# Mutating a nanobody against a Weissella transcriptional regulator

Target, a transcriptional regulator from Weissella: MADKLDHILSDYFTGRLDANIKASELVKQFGQAINQRHLDMWLFQSHVIGSVLQLESEQHIKTFRARYGNHDSWDDVAIEASVDKRTCQRWRDSFKNKLKNVL

Starting nanobody, numbered sequentially: QVQLQESGGGLVMTGGSLRLSCAVSGRTLVLKAVAWFRQAPGKEREFVSGMSWTGGSTYSADSVKDRFTISRDKTKNTVYLQMNSLKPEDTAVYYCAAALAFSISLIRRPDEYNYWGQGTQVTVSS

Computed backbone of the complex, before any changes:
């Protein structure tokens, strides 16, 4: 069920992506070697996800945060949004489709 | 969308102080970094001071690091630039900018910033 993009989104919304960037740059600040390819990848992911989210409604963002950040079920997400589960899944599919063209 | 609007610019005498404000609205939950840039006539836009959106570390250009302080009021979604000991060479249009990633190594680069205000003029007279 979870694909690679779902894992990236979970990292984004849980704050793990930000934590990875911060940890890597702190190590670099102390003069130690880091994996620059990973740091560049994480920064790119943050920029891309942020710019696509800026095009989403506040309702859509709250839905994705609940799903990917809090790991709420789609049933619970739909109840909170006062819409059908299928509607939430269509919002997710549209959002992921925009990201697939870039990530 | 994220919108940025600067205010607080004006005319001030050499040695004076001024505080700029940047009101941030819209999809602010996705923001990771914020900074002030400035551009004098005939010159390239240059970094002044920046910080993470969640607070913590700040970074300033060497030319202003002892005189200017960036800060943020989370309750008002407002970013400030406190400018002390102003000099004629500080005369410029000051821009607030926001980014979708925070990077210590990239915070000074204008092309890392996704959203920009319209700018506010600061003029320092002799």
């Amino acid at each position: 069920m979870a694909d690679k993009l779902d894992h990236i989104l979970s990292d984004y919304f849980t704050g793990r992506l930000d934590a990875n960037i911060k940890a890597s740059e702190l190590v670099k600040q102390f003069g130690q070697a880091i994996n620059q390819r990973h740091l560049d990848m994480w920064l790119f992911q943050s920029h891309v996800i942020g710019s696509v989210l800026q095009l989403e409604s506040e309702q859509h963002i709250k839905t994705f945060r609940a799903r990917y950040g809090n790991h709420d079920s789609w049933d619970d997400v739909a109840i909170e949004a006062s819409v059908d589960k299928r509607t939430c899944q269509r919002w997710r599919d549209s959002f992921k489709n925009k990201l697939k063209n870039v990530l | 969308q994220v919108q940025l609007q600067e205010s607080g610019g004006g005319l001030v005498m050499t040695g004076g102080s001024l505080r700029l404000s940047c009101a941030v609205s819209g999809r602010t939950l996705v923001l990771k970094a914020v900074a002030w840039f400035r551009q004098a006539p005939g010159k390239e836009r240059e970094f002044v001071s920046g910080m993470s959106w969640t607070g913590g570390s700040t970074y300033s250009a060497d030319s202003v690091k002892d005189r200017f302080t960036i800060s943020r009021d989370k309750t008002k979604n407002t970013v400030y630039l406190q400018m002390n000991s102003l000099k004629p060479e500080d005369t410029a249009v000051y821009y607030c900018a926001a980014a979708l990633a925070f990077s210590i190594s990239l915070i000074r680069r204008p092309d890392e910033y996704n959203y920009w205000g319209q700018g506010t003029q600061v003029t320092v007279s002799s």

All structures and binding outcomes here are computed predictions, and none comes from an assay.

## The helix around target His47 and Gly50

Trial 1 makes Val30Arg/Leu100Ile in the starting design, our initial reference. Binder Val30, in CDR1, rests on target Leu53 and Gln54. Binder Leu100, in CDR3, covers target His47, Gly50 and Ser51, and its backbone hydrogen-bonds to Ser46. Should this variant bind worse than the reference?

Yes, it is predicted to bind far worse, and no reliable complex emerges. Arginine may be too long and charged for this spot, or isoleucine's early branch may crowd the helix.

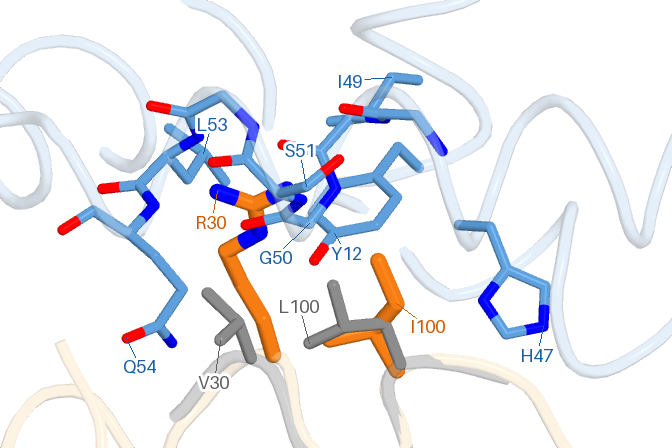
Val30Arg/Leu100Ile overlaid on the reference pose near target Gly50 and Leu53, with old side chains gray, new ones orange and target residues blue. These views use one predicted model apiece and draw its polar contacts as dashes; the discussion ignores those that don't recur across predictions.

Trial 2 is Leu100Gly/Asn114Met. Binder Leu100 lies against the target helix, while Asn114 only grazes target His47. True or false: this variant would outperform the reference.

False, it is predicted to underperform badly, with no dependable placement. Glycine removes the leucine's packing surface and may loosen CDR3, though the methionine could also contribute.

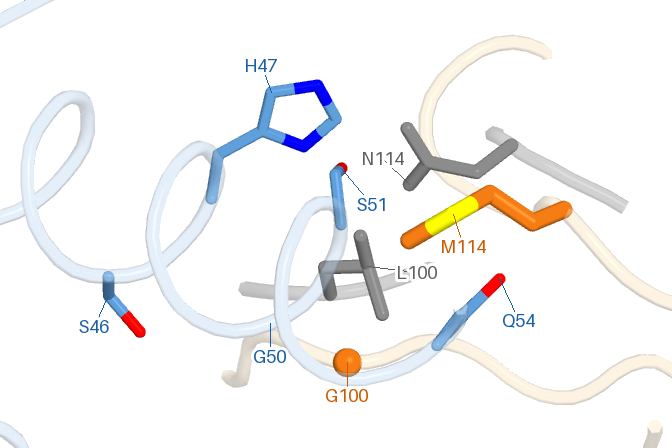
Leu100Gly/Asn114Met beside target His47, Gly50 and Ser51.

Trial 3, Leu100Arg/Glu112Ser, changes binder residues that meet target His47, the leucine by packing and the glutamate by a hydrogen bond. Would binding get worse or better?

Far worse, by prediction, and the binder's position becomes uncertain. Burying a charge against the helix is probably costly, and serine may not reach the histidine.

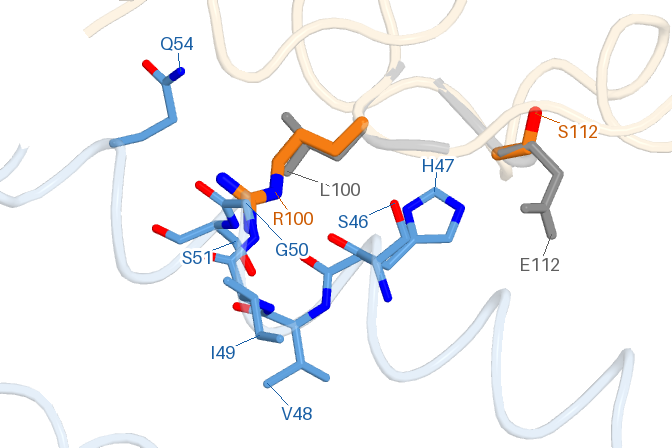
Leu100Arg/Glu112Ser overlaid on the reference pose near target His47 and Gly50.

Binder Gly26 brushes target Glu58, and binder Glu112 bonds to target His47. Were the binder to carry Gly26Ser/Glu112Gln, as in trial 4, how would it fare?

Likely far worse than the reference, with no convincing complex modelled. Glutamine can still hydrogen-bond, so the glutamate's charge may matter, or CDR1 may need glycine's flexibility.

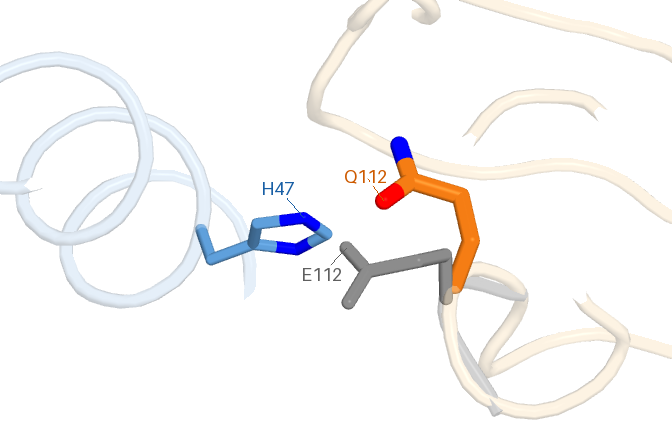
Glu112Gln overlaid on the reference pose beside target His47.

## CDR3 near target Glu25 and Leu43

Trial 5 is Ser103Gly/Asn114Gln. Binder Ser103 hydrogen-bonds to target Glu25 and leans on Leu43, while binder Asn114 skims target His47. Is this an improvement or a regression?

A large predicted regression, leaving the interface unresolved. Losing the serine hydroxyl is a plausible cause, but its effect cannot be separated from that of the longer amide.

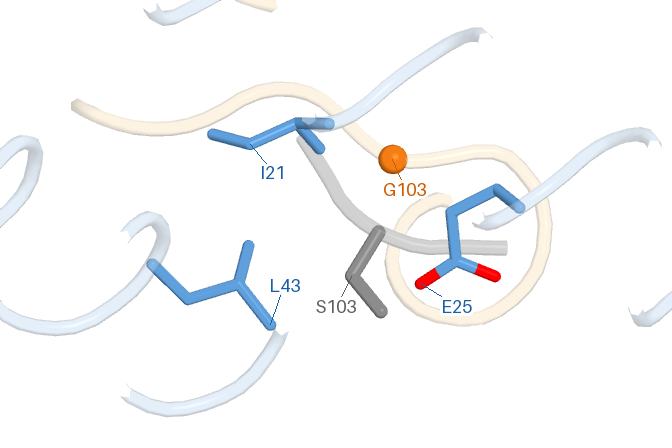
Ser103Gly with target Ile21, Glu25 and Leu43.

Trial 6, Leu100Met/Phe102Tyr, changes the binder's helix-facing leucine and a phenylalanine that lightly touches target Ile21, Glu25 and Leu43. Should we expect weaker binding than the reference's?

Yes, much weaker binding is predicted, without a trustworthy arrangement. Both mutations are conservative, yet methionine's flexibility or tyrosine's added hydroxyl may disturb the loop's fit.

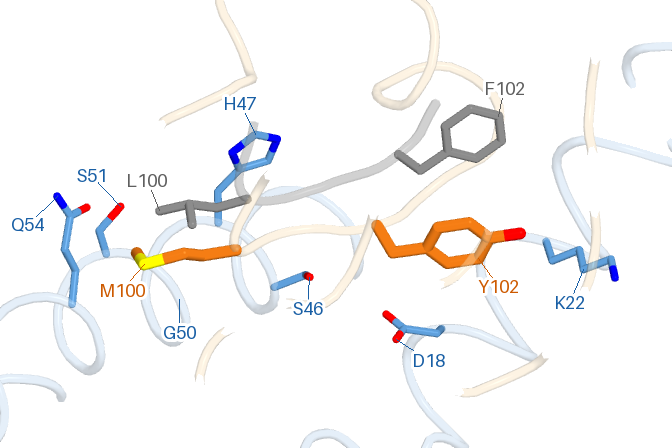
Leu100Met/Phe102Tyr with target Asp18, Lys22, His47 and Gly50.

Trial 7 is Ile104Phe/Ser105Glu. Binder Ile104 sits against target Glu25 and Gln29, and both its backbone and binder Ser105 hydrogen-bond to that glutamate. True or false: the variant would beat the reference.

False, it is predicted to fall far behind, with no clear binding mode. The new carboxylate probably repels target Glu25, and the aromatic ring may add crowding.

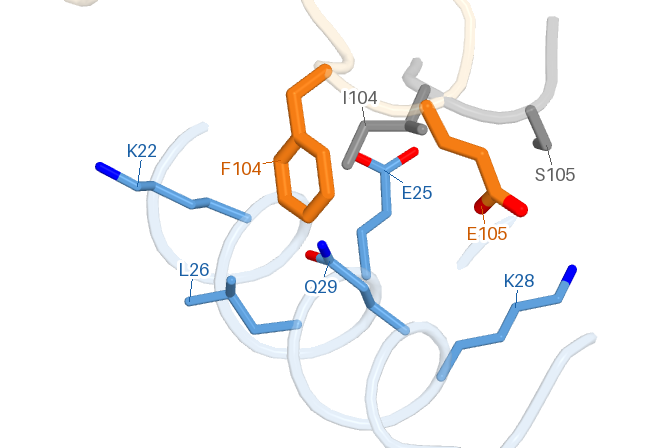
Ile104Phe/Ser105Glu with target Glu25, Lys28 and Gln29.

## CDR1 and the flanking CDR3 contacts

Trial 8 makes Val30Ile/Glu112Asp. The binder's valine contacts target Leu53 and Gln54, and its glutamate bonds to target His47. Would these small changes make binding worse or better?

Much worse in the prediction, which cannot place the binder reliably. One side chain gains a carbon and the other loses one, suggesting that size matters at one site or both.

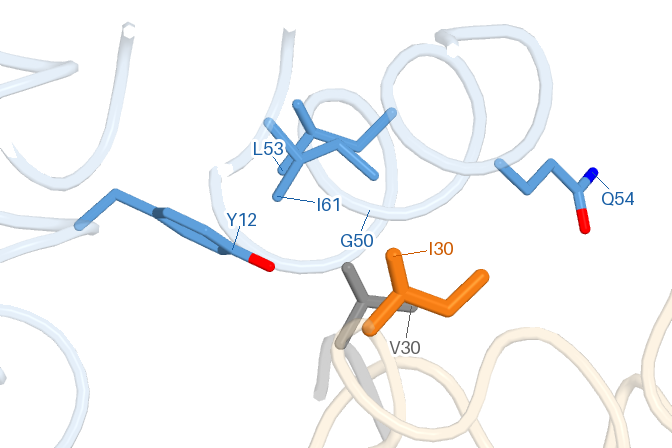
Val30Ile with target Tyr12, Leu53 and Gln54.

Binder Leu29 makes only glancing contact with target Arg65. How would the binder fare with Leu29Met alone, in trial 9?

Far better, the prediction says, and this variant becomes the reference. Binder Met29 now nestles against target Leu53 and Ile61. Its longer, unbranched side chain apparently reaches a hydrophobic patch that leucine misses.

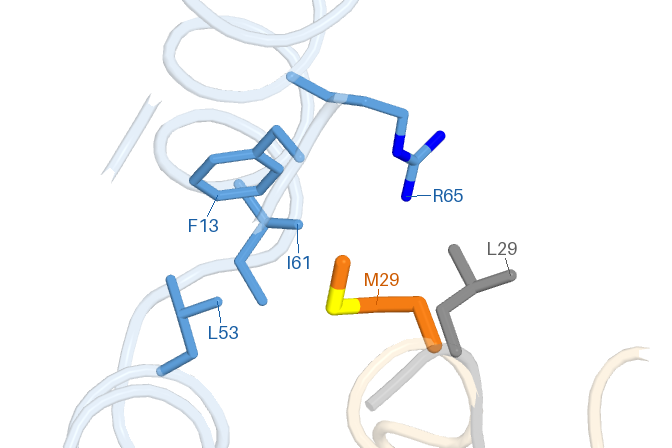
Leu29Met with target Phe13, Leu53, Ile61 and Arg65.

Trial 10 adds Ser105Asn/Tyr115Asn. In the reference, binder Ser105 bonds to target Glu25 through backbone and side chain, and binder Tyr115 just reaches target Gln54. Improvement or regression?

A predicted improvement, so both mutations are carried forward. Binder Asn105 keeps the bonds to target Glu25, and binder Asn115 still only brushes target Gln54. Elsewhere, the backbone of binder Val2 gains a hydrogen bond to target Gln54, while binder Leu100 loses its packing against target His47. A small shift in seating may be responsible, since contacts at the mutated positions do not explain the gain.

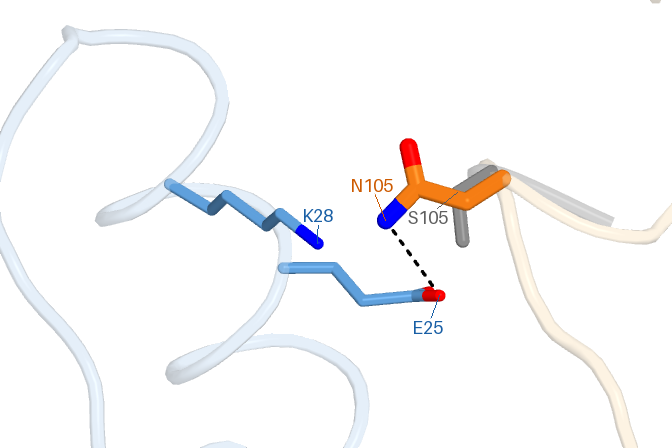
Ser105Asn with target Glu25 and Lys28.

Trial 11 is Arg27Lys/Lys32Gln. Binder Arg27 lies along target Gln54, Ser57, Glu58 and Ile61, bonding to the Glu56 backbone and forming a salt bridge with Glu58. Binder Lys32 contacts target Tyr12 and forms a salt bridge with Asp18. Should this variant bind worse than the reference?

Yes, far worse by prediction, with no settled complex. Neutral glutamine cannot keep the salt bridge to target Asp18, and lysine may not reproduce arginine's broad contacts.

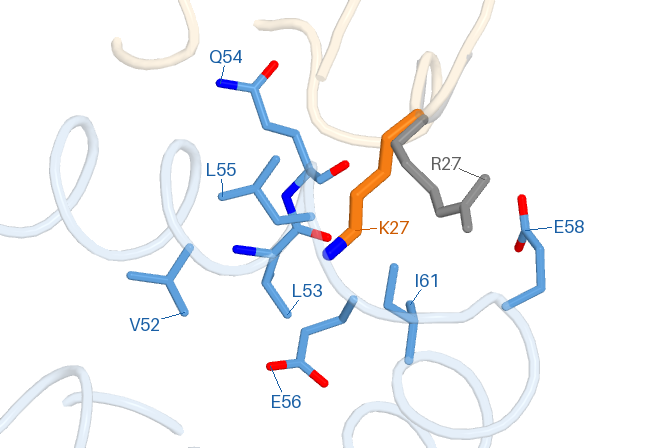
Arg27Lys overlaid on the reference pose near target Gln54, Glu56 and Glu58.

Trial 12 makes Met29Leu/Ile104Ser. Binder Met29 currently touches target Ile61, and binder Ile104 rests on target Glu25 and Gln29. True or false: this variant would outperform the reference.

False, it is expected to do far worse, and its placement is unreliable. It undoes the favorable methionine mutation, and serine probably gives up isoleucine's packing as well.

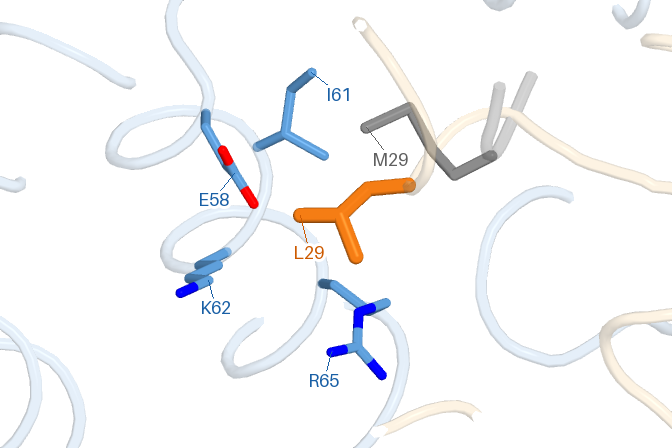
Met29Leu with target Glu58, Ile61 and Arg65.

## Binder position 100 and CDR1, around target Gln54

Binder Leu100 now covers target Gly50 and Ser51, with its backbone bonded to target Ser46. Would Leu100Phe alone, in trial 13, make binding worse or better?

Far worse, according to the prediction, which yields no credible complex. With the rest of the binder unchanged, the larger, rigid ring seems hard to accommodate.

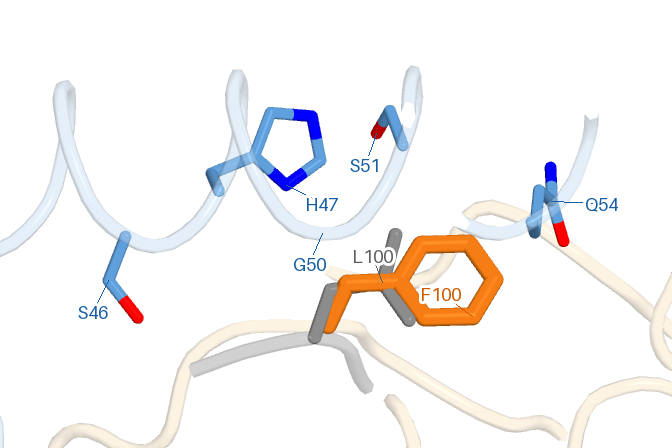
Leu100Phe with target Ser46, Gly50, Ser51 and Gln54.

Binder Val30 meets target Gly50 and Leu53, and binder Leu100 shares the contact with that glycine. How would trial 14's Val30Thr/Leu100Arg fare against the reference?

Likely far worse, with no well-defined interface modelled. Both mutations bring polar groups to a closely packed surface, where shedding water may go uncompensated.

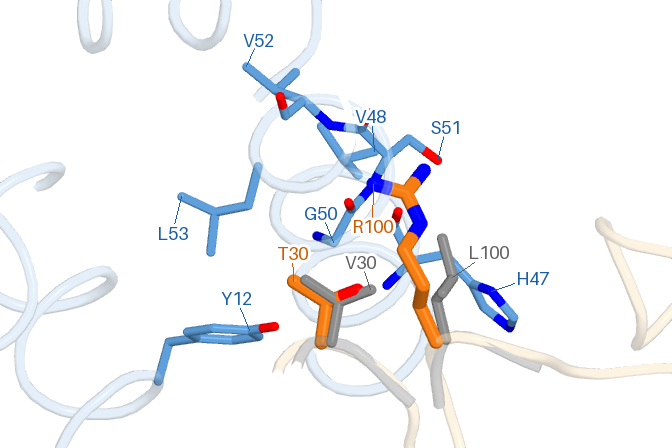
Val30Thr/Leu100Arg overlaid on the reference pose near target Gly50, Ser51 and Leu53.

Trial 15, Arg27Tyr/Leu100Asn, replaces the binder arginine paired with target Glu58 and the leucine over target Gly50 and Ser51. Is it an improvement or a regression?

A large predicted regression, and the new contacts cannot be trusted. Asparagine may be a poor substitute for nonpolar packing, or tyrosine may fit awkwardly in CDR1.

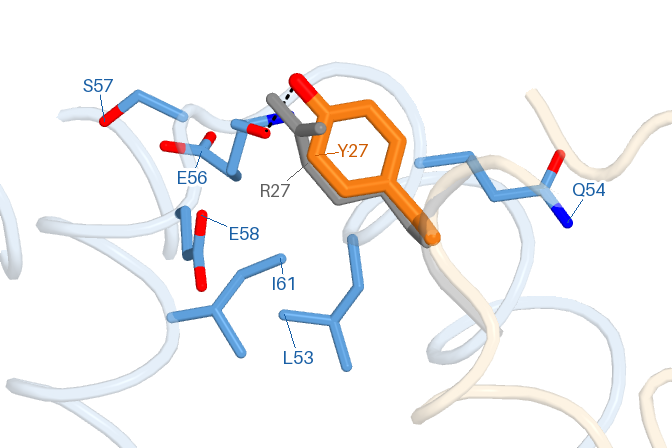
Arg27Tyr with target Gln54, Glu58 and Ile61.

Trial 16 is Arg27Asn/Leu100Phe. Again, the binder's arginine engages target Glu56 and Glu58, and its leucine covers target Gly50 and Ser51. Should this variant bind worse than the reference?

No, it is predicted to bind better, and it becomes the reference. Binder Asn27 rests on target Gln54 and Ile61, giving up the salt bridge and the bond to Glu56. Binder Phe100 keeps leucine's contacts and adds target Gln54, to which binder Asn115 now hydrogen-bonds.

Since Leu100Phe alone fares badly, Arg27Asn changes its predicted effect, perhaps because a shorter side chain lets the binder settle around the ring. Whether Arg27Asn helps by itself is untested.

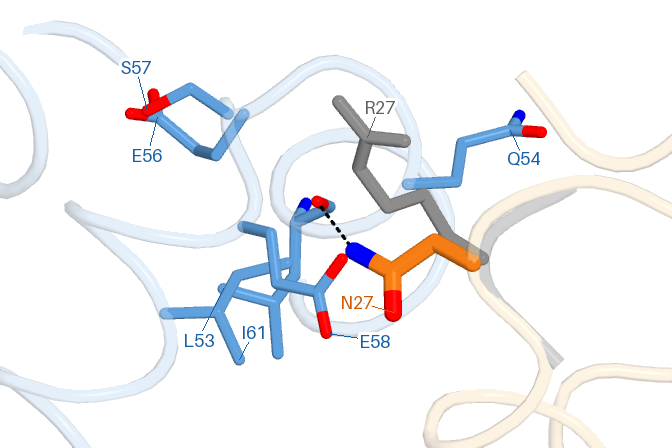
Arg27Asn with target Gln54, Glu58 and Ile61.

## The whole interface

The best design carries Arg27Asn/Leu29Met/Leu100Phe/Ser105Asn/Tyr115Asn. Its interface is confidently modelled, and it is predicted to bind far better than the start.

Final sequence: QVQLQESGGGLVMTGGSLRLSCAVSGNTMVLKAVAWFRQAPGKEREFVSGMSWTGGSTYSADSVKDRFTISRDKTKNTVYLQMNSLKPEDTAVYYCAAAFAFSINLIRRPDEYNNWGQGTQVTVSS

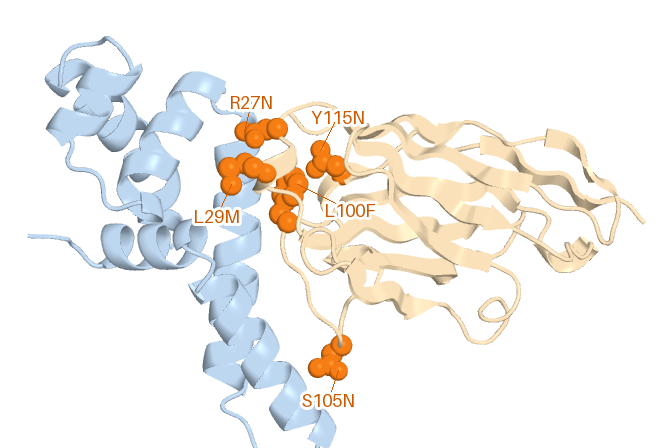
The final complex, with the target pale blue, the binder pale orange and side chains that differ from the start as orange spheres.

The predictions favor a nonpolar center. Binder Met29, the only gain isolated in a single-mutation trial, reaches target Phe13, Leu53 and Ile61. Binder Val30, Ala101 and position 100 cover the target helix from His47 to Gln54. At binder position 100, leucine suits Arg27, whereas phenylalanine is favored only alongside Asn27.

Around this center, the favored designs keep polar partners: binder Lys32 for target Asp18, binder Ser103 and Asn105 for target Glu25, and binder Glu112 and Asn114 for target His47. Binder Ile104 adds packing against target Glu25 and Gln29, while binder Asn115 and the backbone of Gln1 and Val2 hydrogen-bond to target Gln54.

The predictions argue against charged or polar residues at binder positions 30 and 100, an acid facing target Glu25, and even conservative changes to binder Val30 or Glu112. These cautions all come from paired mutations, so each remains an inference.